# Side-chain replacements in a nanobody against a GIY-YIG domain-containing protein

The target, a GIY-YIG domain-containing protein or one domain of it, has the sequence: MTAAVYMLRCADGSYYVGSTSAEDRERRLLEHQSGAYRGYTYSRRPVELVWSEEFDRLTDAYAAEHQIKGWSRAKKEALIRGDWAAIRELAKRR

The starting binder, a nanobody (VHH), has the sequence: QVQLVETGGGLVQPGGSLRLSCTASGFTFEYSSMNWVRQAPGKGLEWLSSITSSGDETLYADSVKGRFTISRDNAKNTLYLQMNSLQPDDTAVYFCAKLYIILLENAGAYWGQGTQVTVSS

A model of the two together, with the target as the first chain:
């Protein structure tokens, strides 16, 4: 089953990162928009899906979600823009 | 199963134009940023341009700024590169690329077989 990690830009300019099955991604976005979730995005609506990536395994999506949540705003924005130079820095291991 | 297929390359005289296309499948194209890169003979990969998933923001390398224009048609799962004022130094294989996140803080790219652009008089 295909999983997805997604990033929402909130009305205050902050970013929310979540994961779900790929088939549920659009429904999850509607739930954020409608206020069905009383968490982070509720008070920061409207939200916009600005990036998503699909994974073959749900466990890989969870790992990627946790990785991206830890990124700075600048790294998240680089991902959204496809900034090759910033992404190459992320590809290097230390 | 990400697949990217570049087309539109060819032989053109200096000062000429070409429009490259890249058709995409195996992922949700409309949620992904996209890139063009090229590789000249005997050289490494050179990043040229990026475009956001909606197409509302674009970035260009200084070497192509003002001459190349990236665009996308999400309804057709297609990425474009309009190349104007081509010069011999633009001779290269051109690839469209999709960046992805690998576990353990790596990132990589998918790209296709490429399309050859040759600028020669």
């Amino acid at each position: 089953m295909t999983a997805a990690v997604y990033m929402l830009r909130c009305a205050d300019g902050s970013y929310y990162v979540g994961s779900t099955s790929a088939e549920d991604r659009e429904r999850r976005l509607l739930e954020h928009q409608s206020g069905a979730y009383r968490g982070y995005t509720y008070s920061r609506r409207p939200v916009e899906l600005v990036w998503s990536e699909e994974f073959d395994r749900l466990t890989d999506a969870y790992a990627a979600e946790h990785q991206i949540k830890g990124w700075s705003r600048a790294k998240k924005e680089a991902l959204i823009r496809g900034d090759w130079a910033a992404i190459r820095e992320l590809a290097k291991r230390r | 199963q990400v697949q990217l297929v570049e087309t539109g390359g060819g032989l053109v005289q200096p000062g000429g134009s070409l429009r490259l296309s890249c058709t995409a499948s195996g992922f949700t194209f409309e949620y992904s940023s996209m890139n063009w890169v090229r590789q000249a003979p005997g050289k490494g990969l050179e990043w040229l341009s990026s475009i956001t998933s909606s197409g509302d923001e674009t970035l260009y390398a200084d070497s192509v700024k003002g001459r190349f224009t990236i665009s996308r048609d999400n309804a057709k799962n297609t990425l474009y590169l309009q190349m104007n004022s081509l010069q011999p130094d633009d001779t290269a294989v051109y690839f469209c690329a999709k960046l992805y996140i690998i576990l353990l803080e790596n990132a990589g790219a998918y790209w296709g077989q490429g399309t050859q652009v040759t600028v020669s008089s």

The site combines a target strand, Leu49 to Phe55, with neighboring helices and a loop containing Gly82. The binder's first complementarity-determining region (CDR1) lies along the strand, CDR2 meets target Ile80 to Asp83, and CDR3 reaches the helix bearing target Gln67. CDR3 and the framework also gather around target Trp84. Residues are numbered sequentially along each chain, not by an antibody scheme.

All structures and changes in binding described here are computed, with none measured in the laboratory. Each mutant is built on and compared with the running best, initially the starting design.

## Phe27Ala

Binder Phe27, in CDR1, only grazes target Glu54. With alanine here, predicted affinity falls, and no reliable binding pose emerges. So slight a contact hardly explains the loss; the ring may instead support the shape of CDR1.

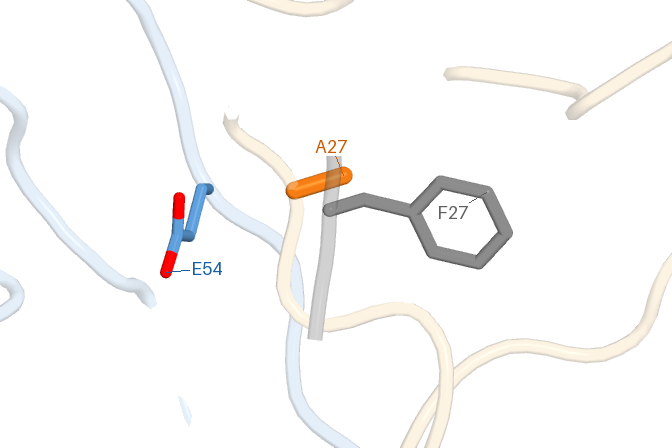
Phe27Ala beside target Glu54, with the old side chain in gray, the new one in orange and target residues in blue. Here and below, any dashes link polar atoms that lie close in one sampled model; a bond that most other predictions lack is treated as absent in the text.

## Tyr31Lys

Binder Tyr31, also in CDR1, rests against target Arg25, Glu26, Leu49 and Ser52, hydrogen-bonds to Glu26 and pairs its backbone with that of Ser52. The lysine mutant underperforms in silico, and its placement is uncertain. A positive charge near Glu26 apparently cannot substitute for the broad aromatic surface.

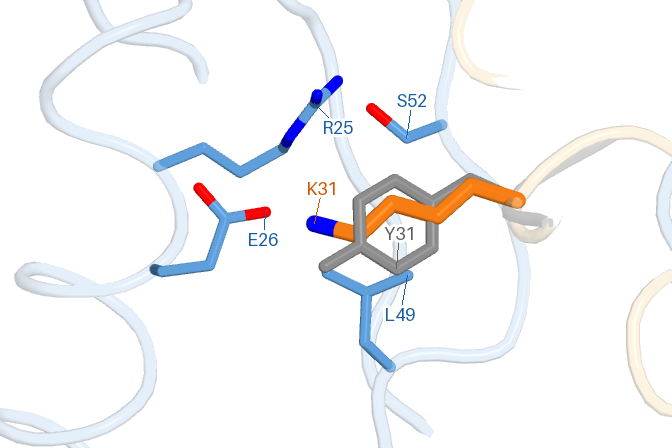
Tyr31Lys, laid onto the earlier design's pose, with target Arg25, Glu26, Leu49 and Ser52.

## Leu99Met + Leu103Thr

In the binder's CDR3, Leu99 contacts target Gly82, Trp84 and Ile87, while Leu103 meets target Asp60 and Ala63. Replacing both is predicted to be deleterious and leaves the complex poorly defined. Either flexible methionine or smaller, polar threonine could loosen the packing.

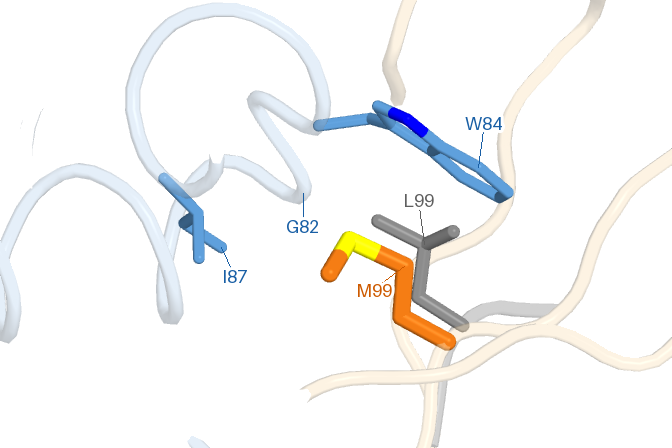
Leu99Met with target Gly82, Trp84 and Ile87.

## Ser33Lys

Binder Ser33, in CDR1, lies just within reach of target Leu79 to Gly82. Lysine is disfavored by the calculation, which finds no dependable pose. A long, charged chain probably fits badly beside these aliphatic residues and the positive Arg81.

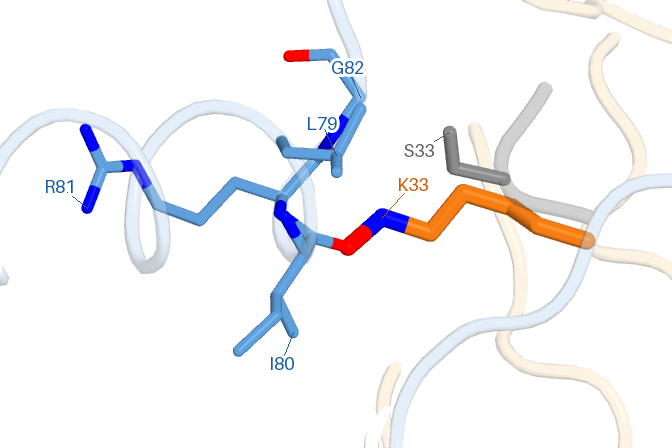
Ser33Lys with target Leu79, Ile80, Arg81 and Gly82.

## Glu105Leu

Binder Glu105, in CDR3, leans on target Gln67 and hydrogen-bonds to it through its own backbone. With leucine, the modelled interaction gets weaker and the geometry becomes uncertain. Leucine could make the same backbone bond, so the cost may lie in putting a hydrophobic group in polar surroundings.

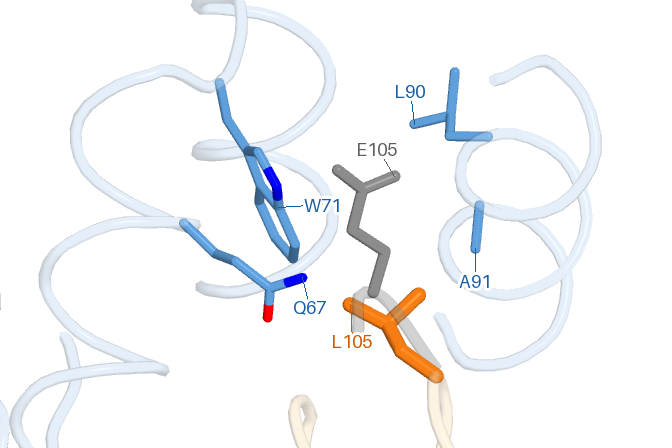
Glu105Leu with target Gln67, Trp71, Leu90 and Ala91.

## Asn106Tyr

The next binder residue, Asn106, makes marginal contact with target Gln67 and Leu90. Predicted affinity falls when it becomes tyrosine. The mutant cannot be placed with confidence, perhaps because this part of CDR3 has no room for a ring.

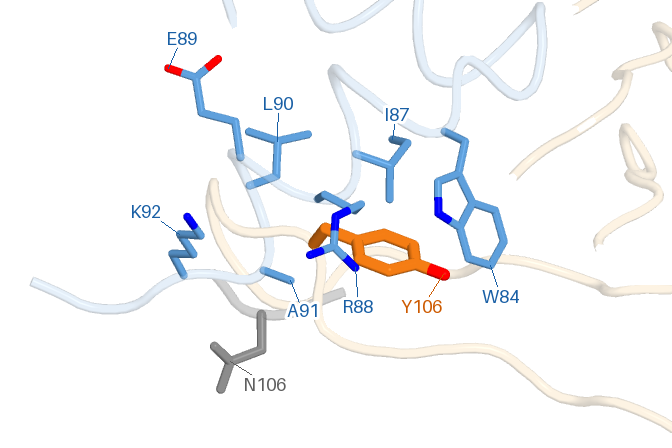
Asn106Tyr, superimposed on the earlier design's pose, with target Trp84 and Ile87 to Lys92.

## Glu57Asp + Leu99Pro

Binder Glu57, in CDR2, lies against target Arg81, and binder Leu99 against target Gly82, Trp84 and Ile87. This pair underperforms in silico, so the starting design remains the running best. No trustworthy pose results. Proline may distort the base of CDR3, although the shortened acid could also contribute.

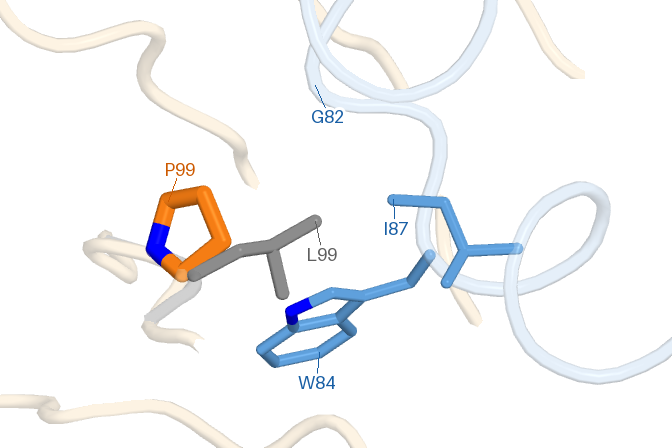
Leu99Pro with target Gly82, Trp84 and Ile87.

## Ser33Pro + Leu104Phe

Both binder residues are loosely engaged, Ser33 with target Leu79 to Gly82, and Leu104, in CDR3, with target Gln67. Together the replacements are predicted to be beneficial, and both are carried forward.

Pro33 nestles against target Trp51, Ile80 and Gly82, and the Phe104 backbone hydrogen-bonds to Gln67. Binder Asn35 gains a hydrogen bond to the Gly82 backbone, while binder Glu105 loses its packing against Gln67. The compact, nonpolar proline plausibly fills space that serine leaves open, but neither replacement can be credited alone.

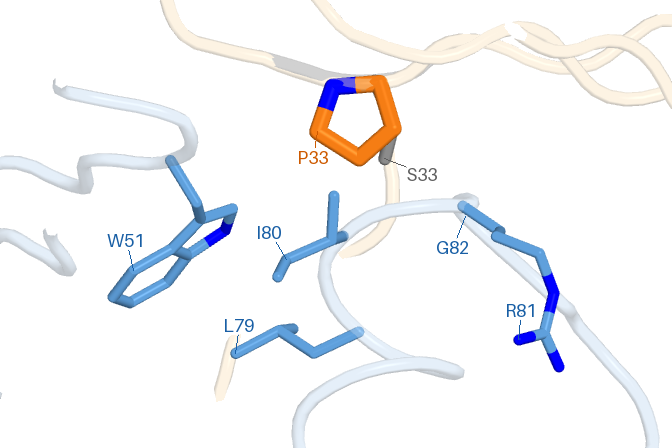
Ser33Pro with target Trp51 and Leu79 to Gly82.

## Pro33Phe + Ala109Val

In the running best, Pro33 contacts target Trp51, Ile80 and Gly82, and Ala109, late in CDR3, contacts target Trp84. With both enlarged, predicted affinity falls sharply and no clear binding mode remains. Crowding at position 33 would agree with the lysine result, though the effect of valine is not isolated.

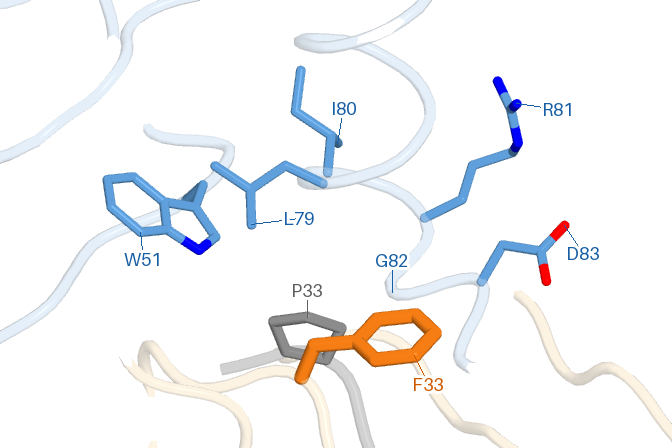
Pro33Phe with target Trp51 and Leu79 to Asp83.

## Pro33Tyr + Leu99Ser

This mutant alters the same binder proline along with Leu99, which now touches target Gly82 and Trp84. It is strongly disfavored by the calculation, and its pose is unresolved. Tyrosine may overfill one space while serine withdraws nonpolar surface from another.

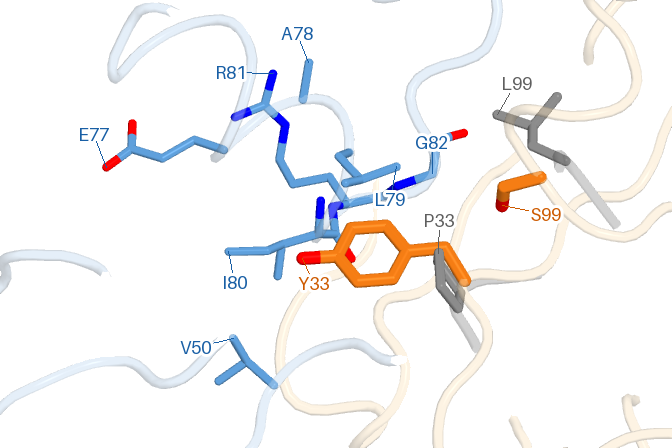
Pro33Tyr + Leu99Ser, laid onto the earlier design's pose, with target Val50 and Glu77 to Gly82.

## Tyr31Ala

Alanine removes the ring of binder Tyr31, which spans target Arg25, Glu26, Leu49 and Ser52. The modelled interaction gets weaker.

Ala31 still touches Leu49 and Ser52 and keeps the backbone pairing, but loses the packing against Arg25 and Glu26 and the hydrogen bond to Glu26. Binder Thr28 gains packing against Arg25, and binder Glu30 no longer sits close to the like-charged Glu26. These changes apparently fail to compensate, suggesting that the tyrosine side chain itself matters.

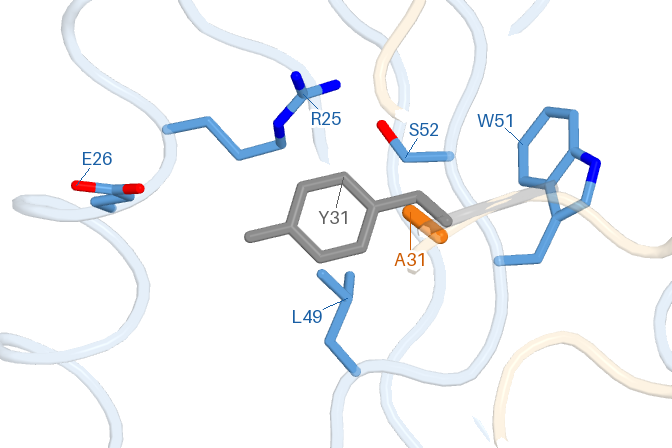
Tyr31Ala with target Arg25, Glu26, Leu49, Trp51 and Ser52.

## Lys98His

Binder Lys98, at the base of CDR3, only brushes target Glu53. Histidine underperforms in silico and makes no persistent contact with the target. The contacts explain little here; lysine may offer longer-range attraction to the glutamate or help support the loop.

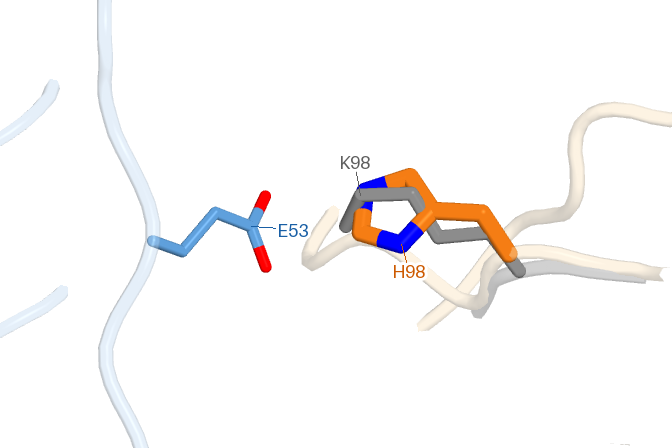
Lys98His with target Glu53.

## Thr28Asp

Binder Thr28, in CDR1, hydrogen-bonds to target Arg25 and Glu54. Aspartate is predicted to be strongly deleterious, leaving no credible pose. A hydroxyl can both donate and accept hydrogen bonds, which suits these oppositely charged partners, whereas a carboxylate probably repels Glu54.

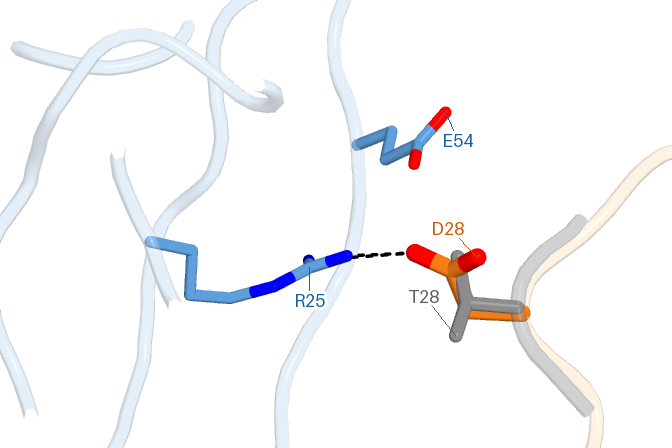
Thr28Asp with target Arg25 and Glu54.

## Thr28Leu

Here a nonpolar side chain replaces the same threonine between target Arg25 and Glu54. The modelled interaction gets much weaker, and the binder's position is again in doubt. Since an uncharged replacement also fares badly, the likely requirement is a small side chain bearing a hydroxyl.

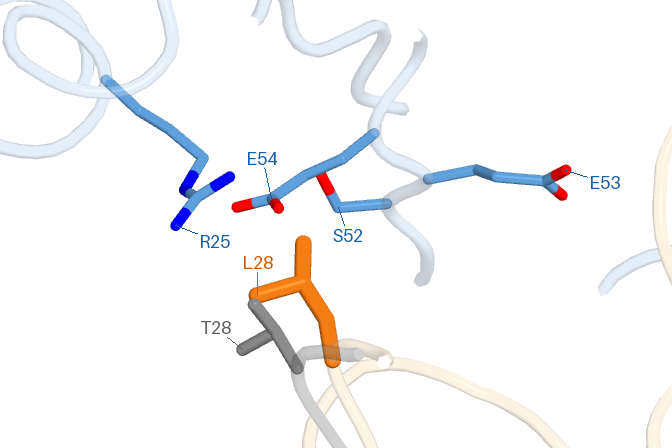
Thr28Leu with target Arg25, Ser52, Glu53 and Glu54.

## Ala109Leu

Binder Ala109 presents only a methyl group to target Trp84. With leucine, predicted affinity rises, and this mutant becomes the running best.

Leu109 also lies against Trp84, probably covering more of the indole ring. Binder Phe104 now contacts target Ala63, and binder Asn106 hydrogen-bonds to target Lys75 and the backbone of target Ile87. In CDR2, Ser50 loses its hydrogen bond to the target Gly82 backbone, and Thr52 its contact with target Arg81. The gain may therefore partly reflect a shift in how the binder sits.

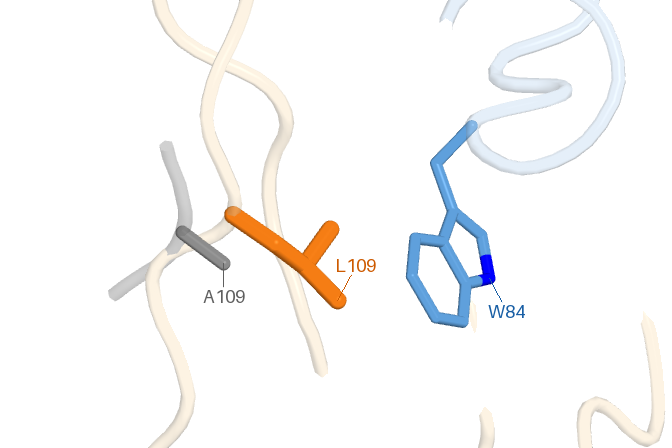
Ala109Leu with target Trp84.

## Leu99Ile

Binder Leu99, against target Gly82 and Trp84, is exchanged for an isomer that branches nearer the backbone. The mutant outperforms the running best in silico and takes its place.

Ile99 keeps both contacts and adds target Leu79. Binder Leu103 reaches target Phe55, while binder Asn106 gives up its bond to the target Ile87 backbone. With size and hydrophobicity essentially unchanged, a closer match of shape is the likely cause.

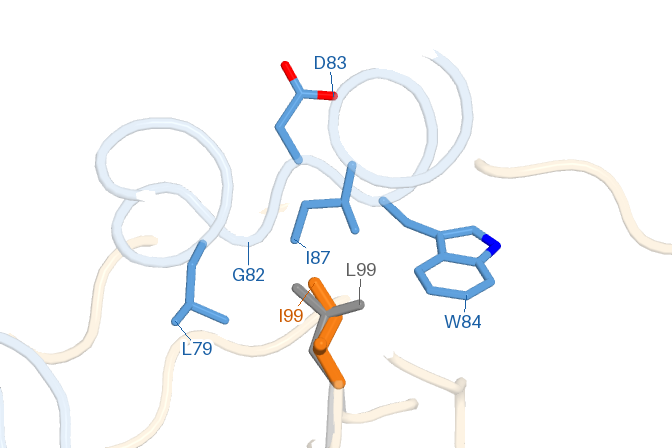
Leu99Ile with target Leu79, Gly82, Asp83, Trp84 and Ile87.

## Pro33Met + Ile51Val

Binder Pro33 sits among target Trp51, Ile80 and Gly82, whereas binder Ile51, in CDR2, scarcely reaches target Arg81. The combination is heavily disfavored by the calculation and yields no well-defined complex. Methionine fits the pattern of large residues faring poorly at position 33, although valine may share the responsibility.

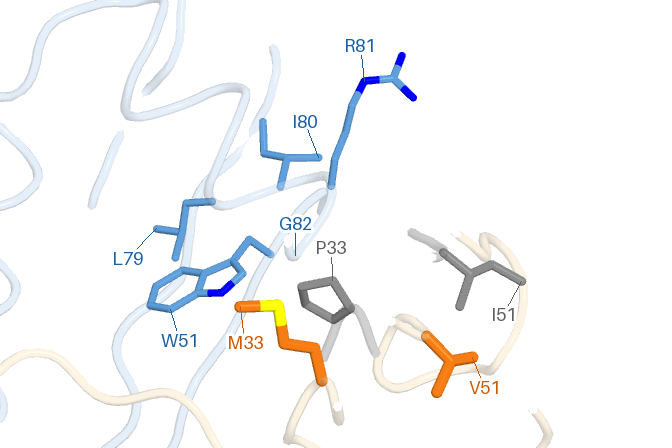
Pro33Met + Ile51Val with target Trp51 and Leu79 to Gly82.

## Ser33Pro + Leu99Ile + Leu104Phe + Ala109Leu

The best design overall carries these four replacements. It far outperforms the starting design in silico, and its interface is predicted with confidence.

Its sequence is: QVQLVETGGGLVQPGGSLRLSCTASGFTFEYSPMNWVRQAPGKGLEWLSSITSSGDETLYADSVKGRFTISRDNAKNTLYLQMNSLQPDDTAVYFCAKIYIILFENAGLYWGQGTQVTVSS

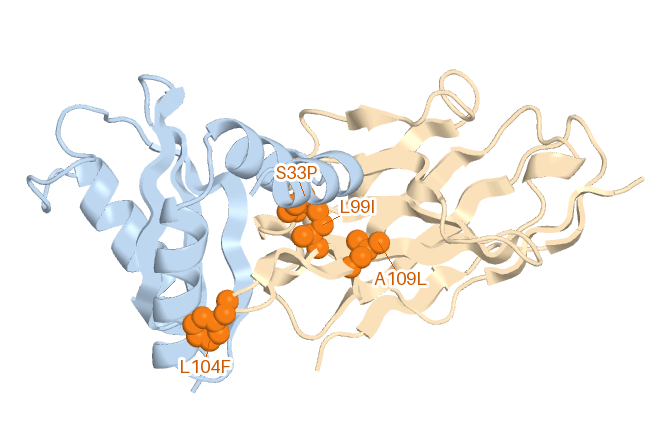
The whole final complex, with the target in pale blue, the binder in pale orange and side chains that differ from the start as orange spheres.

Along the target strand and nearby Arg25 and Glu26, the predictions favor specific polar contacts: a small hydroxyl-bearing residue at binder position 28, and a tyrosine at 31 that both packs and hydrogen-bonds. Against the hydrophobic surface they favor closely fitting nonpolar side chains, with isoleucine at 99 on target Leu79, Gly82 and Trp84, and leucine at 109 on Trp84. Compact proline at 33, favored together with Phe104, fits against target Trp51, Ile80 and Gly82. Binder Ile101 and Leu103 extend the nonpolar packing, and the CDR3 backbone hydrogen-bonds to target Gln67.

The predictions argue against an acidic or aliphatic residue at binder position 28, loss of the rings at 27 and 31, histidine at 98, leucine at 105 and tyrosine at 106. Large side chains at 33 and methionine, proline or serine at 99 also appear best avoided, although that evidence comes mostly from paired replacements.